Scientist: The target is a DUF7352 domain-containing protein from Pseudomonadota: MRIWKFPLVVTDRQSVLMPAGANLLDVQMQGDECCLWALCDEKAPLSTRHLAMYGTGNPMPDNPGKYVATFQMRGGSLVFHAFESPDLTYTGH

The starting antibody Fv, numbered sequentially along each chain, is: VH: EVQLVESGGGLVQPGGSLRLSCAASEFNEGKSLPSWVRQAPGKGLEWVSVIWKAIYIYYADSVKGRFTISRDSSKNTLYLQMNSLRAEDTAVYYCARMDIETQKTYWGQGTLVTVSS VL: DIQMTQPPSPLFASVGDRVTITCRASQSVVHNLAWYQQKPGKAPKLLIYKMLLLESGVPSRFSGSGSETEFTLTISSLQPDDFATYYCQQMGEARQTFGQGTKVEIK

Co-folded model of the target and the binder:
């Protein structure tokens, strides 16, 4: 088991390829980079994890998934909350 | 900066065999996803095979049962054993490695495999 | 397997044009998408990863955008060096498949 760091984009939804069963620990800005830290089993097969980010005050879905972290940008003027979203079937947008 | 160098390409007859190698300059970590990608003359990029941790191995349907991917982690070397070669296997073969932590892929220069009578 | 589709090809353009190249995935591949530039006789060159992130040394005229299944590479003002073939690649699983490529040719 090791803690790995993954790049994120600050956006509504994204996916990250990582070792299966990884424990998502935190999301923070490291300089200008948005990063996810996860405790990974290096011997596990690869799988995809789904994240969603919400600004403070934005509408939330009924089932936002599991909370991961709250992080700040631009000296605290932008605040986002990262969740591991459930893998829902998309019906188009 | 990662540098990948492919070798072992050449001319081979249908039904023949060839082994490709890919040496990496800097990868000593178990955080890479090595793969082979090919490009037939005038055609697009086609994913061929990938290996994760020596035990999670995947092939494109077009090569399954004929090609074998492997790696020697002590030498930072990726291999592709190609058996029962066909004319449609003619392509430039690229070694590619995705760094799982950065989500970026690094490419070699390619090695040409020609399967012809 | 996730299939990647890139219409149209070829794309004819002139220097200075805003060029938009599209890519569609058969399943959701949210942000696990890369764009490459390839010139004849050369290996693919990474332009954009994670749909939005510009690779080091790539000119800022290149940008990426998209949704869950539909992705776009934009060149804001086409330069002579930009006549090439462009590929999308999904990276949402170990089987990291490619689009067919879109060749940008001089009009």

Colleague: All the structures and binding changes here are computed predictions, not observations.

Scientist: Is light-chain L52Y a neutral change as far as binding goes?

Colleague: No, it's predicted to be detrimental, so leucine stays. This CDR-L2 residue rests against target V9, and with tyrosine the complex has no reliable pose. The larger ring may fit poorly beside that small hydrophobic side chain.

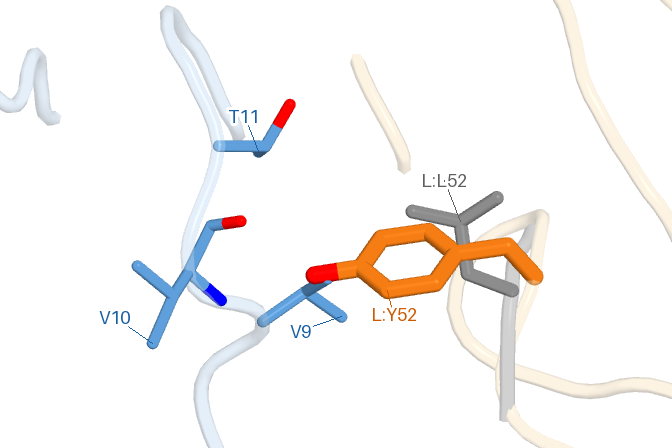
Light-chain L52Y is overlaid on the parent pose near target V9, V10 and T11, with the old side chain gray, the new one orange and target residues blue. Each close-up shows one of several predicted models, with close polar atoms joined by dashes; only those that persist from model to model count as bonds in the text.

Scientist: How would binding shift if the binder took on heavy-chain Y56R?

Colleague: It's predicted to weaken sharply. The CDR-H2 tyrosine hydrogen-bonds to the backbone of target K43 and lies against A44 and P45. Arginine leaves the binding geometry uncertain, perhaps because positive charge is unwelcome near that lysine. Tyrosine stays.

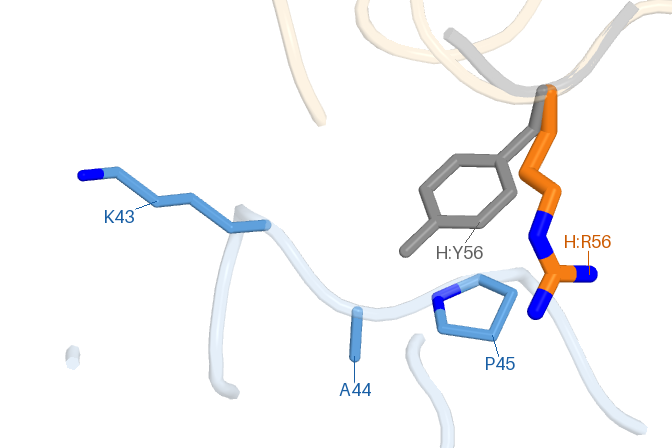
Heavy-chain Y56R is overlaid on the parent pose beside target K43, A44 and P45.

Scientist: I'm deciding whether to order heavy-chain L33W. Is it predicted to bind better or worse than the parent sequence?

Colleague: Much worse, by prediction, so it's set aside. Leucine in CDR-H1 makes a hydrophobic contact with target L46. The tryptophan variant can't be placed with confidence, which suggests its rigid bulk doesn't fit.

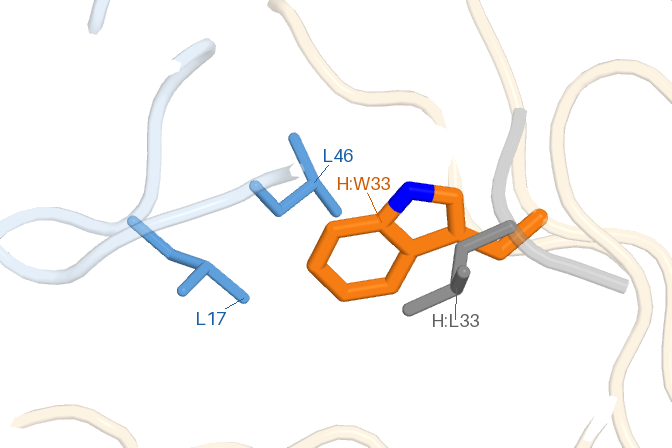
Heavy-chain L33W is shown with target L17 and L46.

Scientist: Is weaker binding expected from heavy-chain L33R with light-chain V30I?

Colleague: No, comparable binding is predicted, and the parent sequence stands. Arginine still meets target L46, plausibly through its flexible hydrocarbon stem. In CDR-L1, isoleucine keeps valine's contacts with target R13, Q14 and S15 and reaches L88. However, heavy-chain E101 loses its hydrogen bond to the target K5 backbone, so gains and losses may cancel.

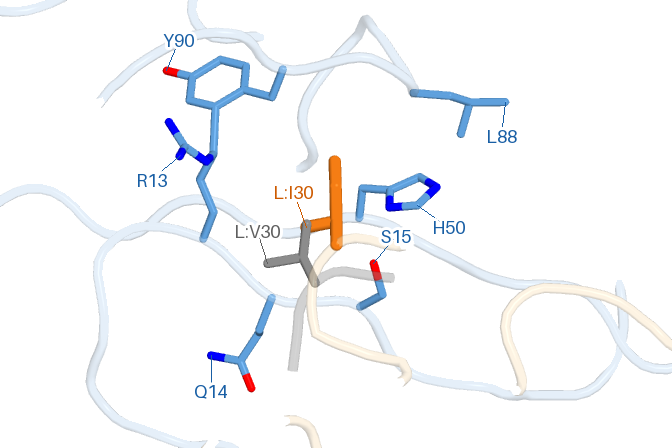
Light-chain V30I is shown with target R13, Q14, S15 and L88.

Scientist: Is light-chain H31L neutral for binding?

Colleague: Yes, it's predicted to be neutral, and it isn't adopted. The CDR-L1 histidine touches target T11 and Q14 and hydrogen-bonds to the R13 backbone. Leucine can't form that bond but settles against target V9 and Q14, apparently an even trade of polar for hydrophobic contact.

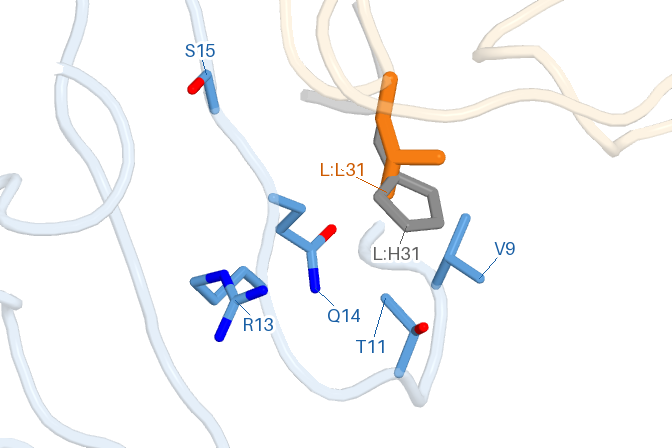
Light-chain H31L is shown with target V9, T11, R13 and Q14.

Scientist: How would binding shift with heavy-chain K31N and W52I together?

Colleague: It's expected to weaken greatly, so neither is kept. The CDR-H1 lysine and CDR-H2 tryptophan both lean on target W4, and the tryptophan also covers P45 and L46 and hydrogen-bonds to the A44 backbone. The variant has no dependable pose. Smaller side chains may leave this patch unfilled, though neither mutation can be singled out.

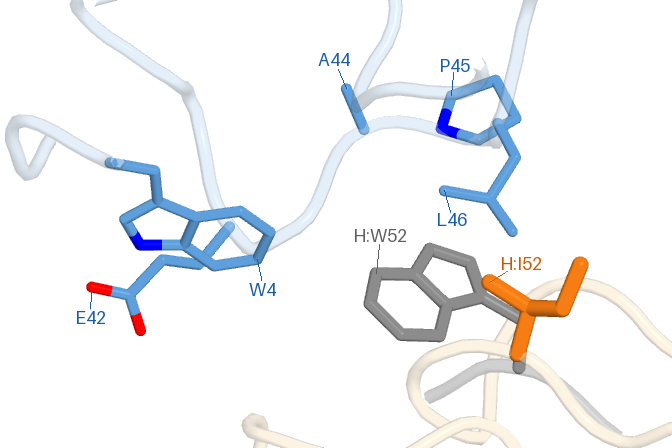
Heavy-chain W52I is overlaid on the parent pose near target W4, A44, P45 and L46.

Scientist: Suppose I order heavy-chain Y56T with T102V. Better or worse?

Colleague: Neither; predicted binding is about the same, and the parent sequence stays. Threonine gives up tyrosine's hold on the target K43 to P45 loop and only grazes P45 and L46. Position 102, in CDR-H3, hardly reaches target P7 either way. Losing tyrosine's contacts therefore seems insufficient to explain Y56R, unless valine compensates here.

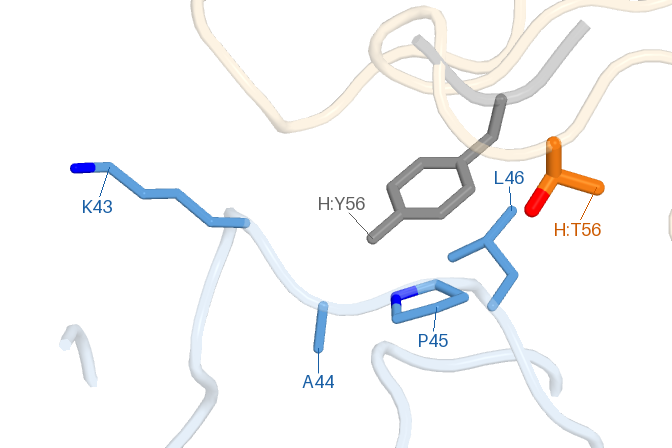
Heavy-chain Y56T is shown with target K43, A44, P45 and L46.

Scientist: Would light-chain K50R with G92P be expected to bind less well?

Colleague: No, better binding is predicted, and this becomes the parent sequence. In CDR-L2, arginine keeps lysine's hydrogen bond to the target S15 backbone and adds one to Q14, as its branched head allows. Proline in CDR-L3 loses glycine's backbone bond to target T48, while neighboring light-chain M91 gains contact with target L17. Either the added bonding or a stiffer loop could be responsible.

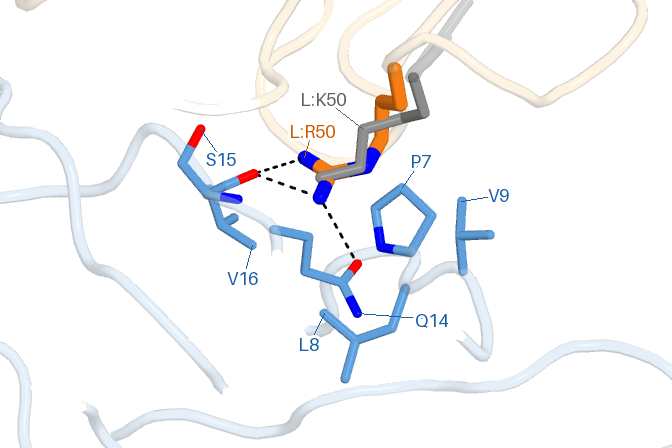
Light-chain K50R is shown with target P7, Q14 and S15.

Scientist: Is heavy-chain Q103R a neutral change?

Colleague: No, it's predicted to be highly detrimental, so glutamine remains. Its amide, in CDR-H3, hydrogen-bonds to the backbone of target L17. No trustworthy pose emerges with arginine, whose length or charge may not suit that spot on the strand.

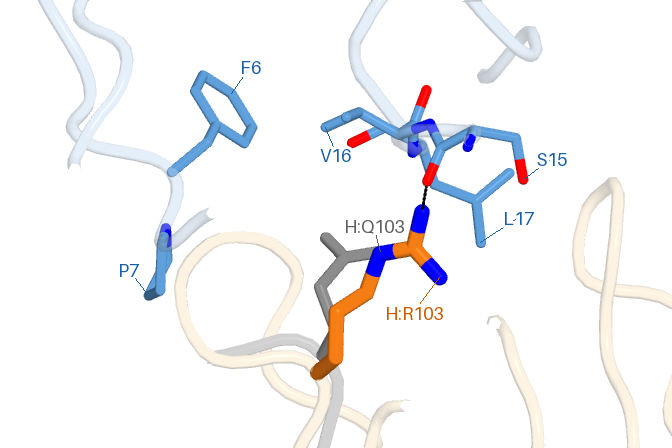
Heavy-chain Q103R is shown with target P7, V16 and L17.

Scientist: What would heavy-chain E101Y plus light-chain L53E do to binding?

Colleague: They're predicted to weaken it severely, and both are dropped. The parent's CDR-H3 glutamate only skims target K5, F6 and P7, while its CDR-L2 leucine sits against V9. The variant's placement is unresolved. Tyrosine might crowd the strand, or the new charge might sit badly against hydrophobic V9.

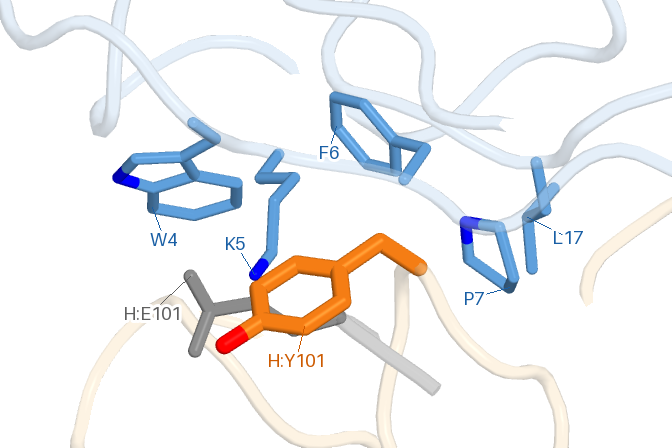
Heavy-chain E101Y is overlaid on the parent pose near target W4, K5, F6 and P7.

Scientist: I'm considering heavy-chain W52F with light-chain N32H. Is that predicted to bind better or worse?

Colleague: Far worse in the predictions, so neither carries forward. Phenylalanine can't reproduce tryptophan's hydrogen bond to the target A44 backbone, and histidine might disturb CDR-L1 where asparagine meets target S15. Without a credible pose, the contacts can't say which matters.

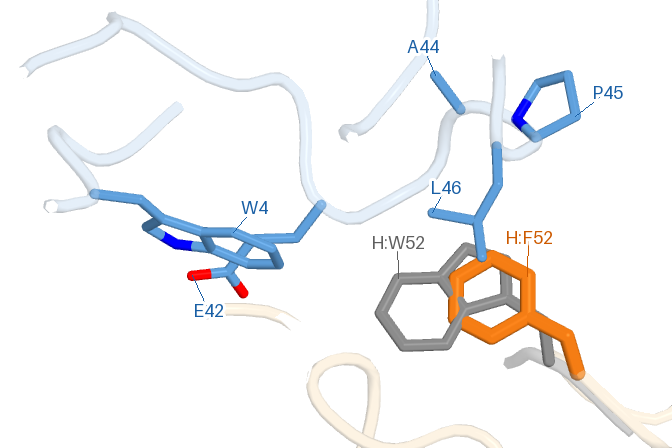
Heavy-chain W52F is shown with target W4, A44, P45 and L46.

Scientist: Is weaker binding predicted for heavy-chain W52Y with E101V?

Colleague: No, stronger binding is expected, and both join the parent sequence. Tyrosine still lies against target P45 and L46, though it gives up W4 and the A44 bond. Valine nestles against target F6 and P7, which glutamate only brushed, and heavy-chain I100 gains target L17. Better hydrophobic matching along CDR-H3 is a plausible reason, but the credit belongs to the pair.

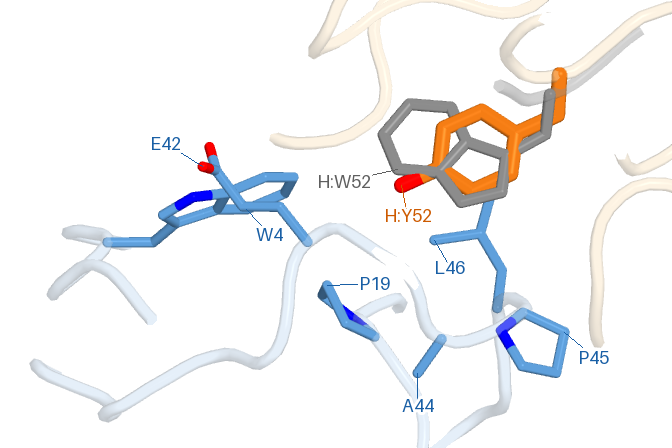
Heavy-chain W52Y is shown with target W4, A44, P45 and L46.

Scientist: Are light-chain S28G and R50G together neutral?

Colleague: No, they're predicted to be very damaging and aren't kept. In CDR-L1, serine's contact with target Y90 gives way to a faint touch on T89. Removing arginine erases hydrogen bonds to target Q14 and the P7 backbone, and heavy-chain V101 also slips off P7. The glycines may loosen their loops as well.

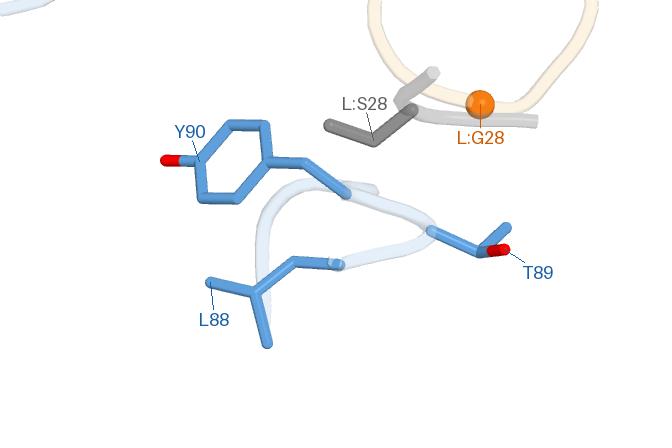
Light-chain S28G is shown with target L88, T89 and Y90.

Scientist: How would binding shift with light-chain V30T?

Colleague: It's predicted to strengthen, so threonine enters the parent sequence. By now this CDR-L1 valine only brushes target S15 and H50, and threonine does likewise while just reaching T48. A similarly sized side chain with a hydroxyl may suit these polar neighbors, but the contacts don't really explain the gain.

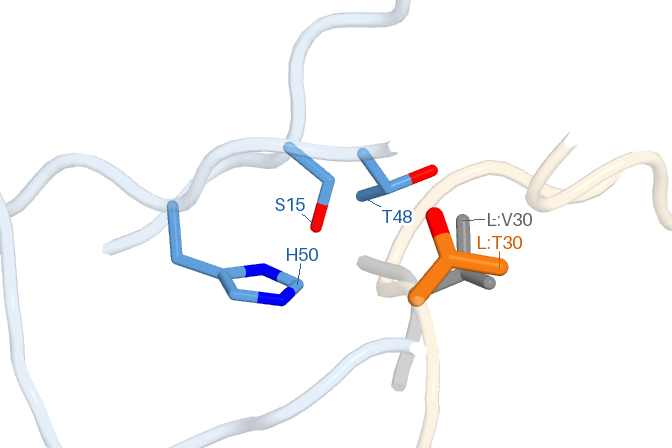
Light-chain V30T is shown with target S15, T48 and H50.

Scientist: If I order light-chain N32T, is it better or worse than the parent sequence?

Colleague: Worse; predicted binding drops steeply, so asparagine stays. It rests against target S15 and hydrogen-bonds to its backbone, whereas threonine makes no lasting target contact. Light-chain H31 also loses target L88. The shorter, branched side chain probably can't reach the strand as the amide does.

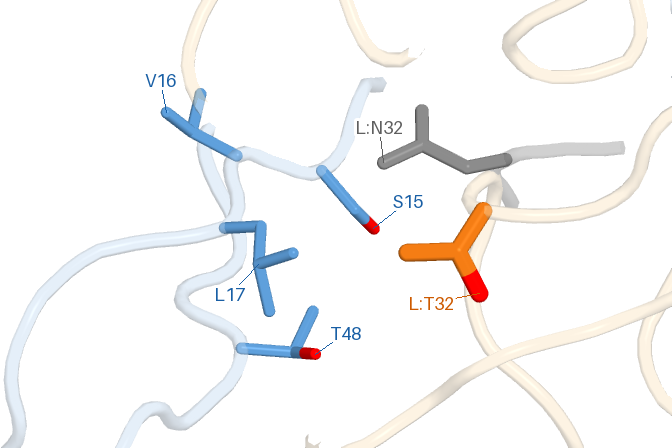
Light-chain N32T is shown with target S15, V16, L17 and T48.

Scientist: Would heavy-chain V101E with light-chain N32T be expected to bind less well?

Colleague: Yes, much weaker binding is predicted, and the parent sequence holds. Glutamate trades valine's packing on target F6 and P7 for contact with W4 and a bond to the K5 backbone, while threonine scarcely reaches S15. N32T alone is already costly, so this shows only that glutamate doesn't rescue it.

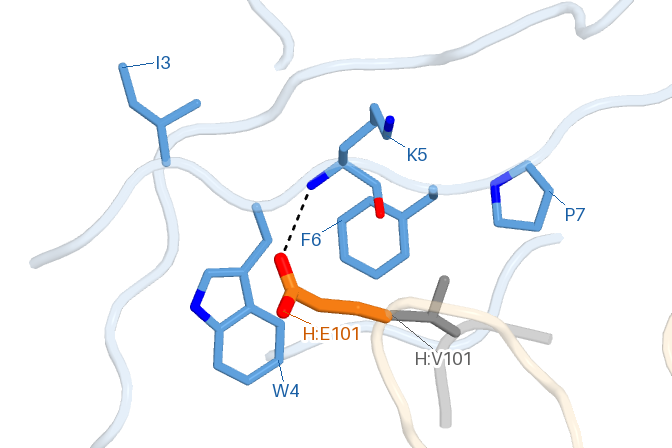
Heavy-chain V101E is shown with target W4, K5, F6 and P7.

Scientist: Is heavy-chain Y52W with V101E neutral for binding?

Colleague: No, this reversal is predicted to be strongly detrimental and isn't adopted. Where tyrosine now touches just target L46, tryptophan also recovers W4, P45 and the A44 backbone bond. Yet glutamate loses the close fit against target F6 and P7, heavy-chain I100 leaves target L17, and light-chain N32 loses its bond to target S15. Richer contact at one position apparently can't offset losses elsewhere.

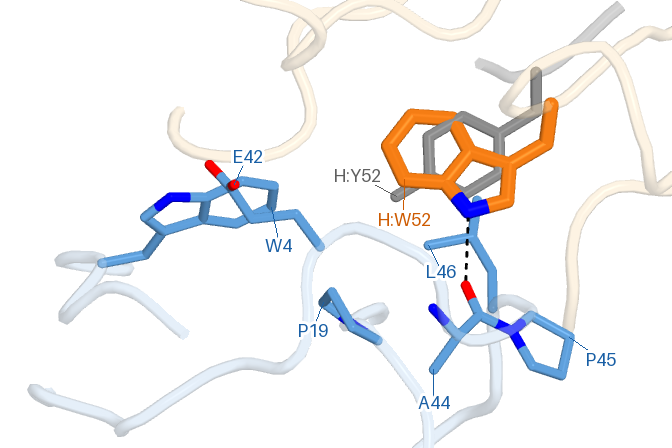
Heavy-chain Y52W is shown with target W4, A44, P45 and L46.

Scientist: Which design comes out best overall?

Colleague: The one with heavy-chain W52Y and E101V and light-chain V30T, K50R and G92P. It has a confidently modelled interface and is predicted to bind far better than the start: VH: EVQLVESGGGLVQPGGSLRLSCAASEFNEGKSLPSWVRQAPGKGLEWVSVIYKAIYIYYADSVKGRFTISRDSSKNTLYLQMNSLRAEDTAVYYCARMDIVTQKTYWGQGTLVTVSS VL: DIQMTQPPSPLFASVGDRVTITCRASQSVTHNLAWYQQKPGKAPKLLIYRMLLLESGVPSRFSGSGSETEFTLTISSLQPDDFATYYCQQMPEARQTFGQGTKVEIK

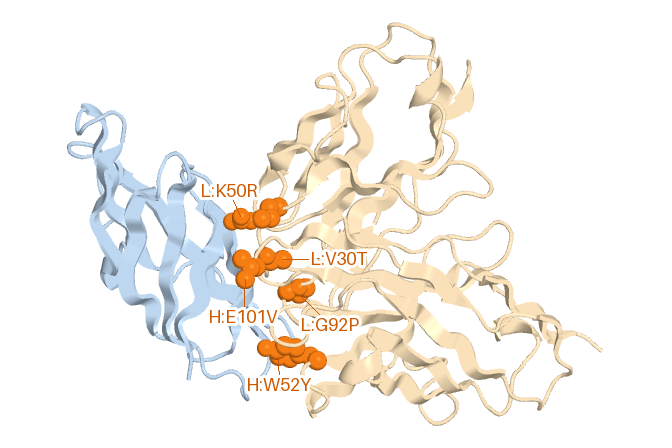
The whole final complex shows the target in pale blue, the binder in pale orange and the side chains changed from the start as orange spheres.

Scientist: So what does this target want from a binder?

Colleague: The predictions favor hydrophobic packing from the heavy chain: L33 and Y52 on target L46, I100 on target L17 and L46, and a compact V101 on target F6 and P7. Y52 and V101 are supported as a pair. Heavy-chain Y56 covers the target K43 to P45 loop, though threonine is tolerated alongside T102V.

From the light chain, they favor hydrogen bonding: the N32 amide to the target S15 backbone, and the long R50 side chain to target Q14 and the P7 backbone. Arginine's benefit comes paired with light-chain P92, whose backbone bonds to target T48 in the final model. Small, polar threonine suits light-chain position 30, and light-chain L53 gives target V9 a nonpolar partner.

They disfavor large rings at heavy-chain 33 and light-chain 52, arginine at heavy-chain 56 or 103, and threonine at light-chain 32. On evidence from paired mutations only, they also discourage isoleucine or phenylalanine at heavy-chain 52, tyrosine or glutamate at heavy-chain 101, glutamate at light-chain 53 and glycine at light-chain 50.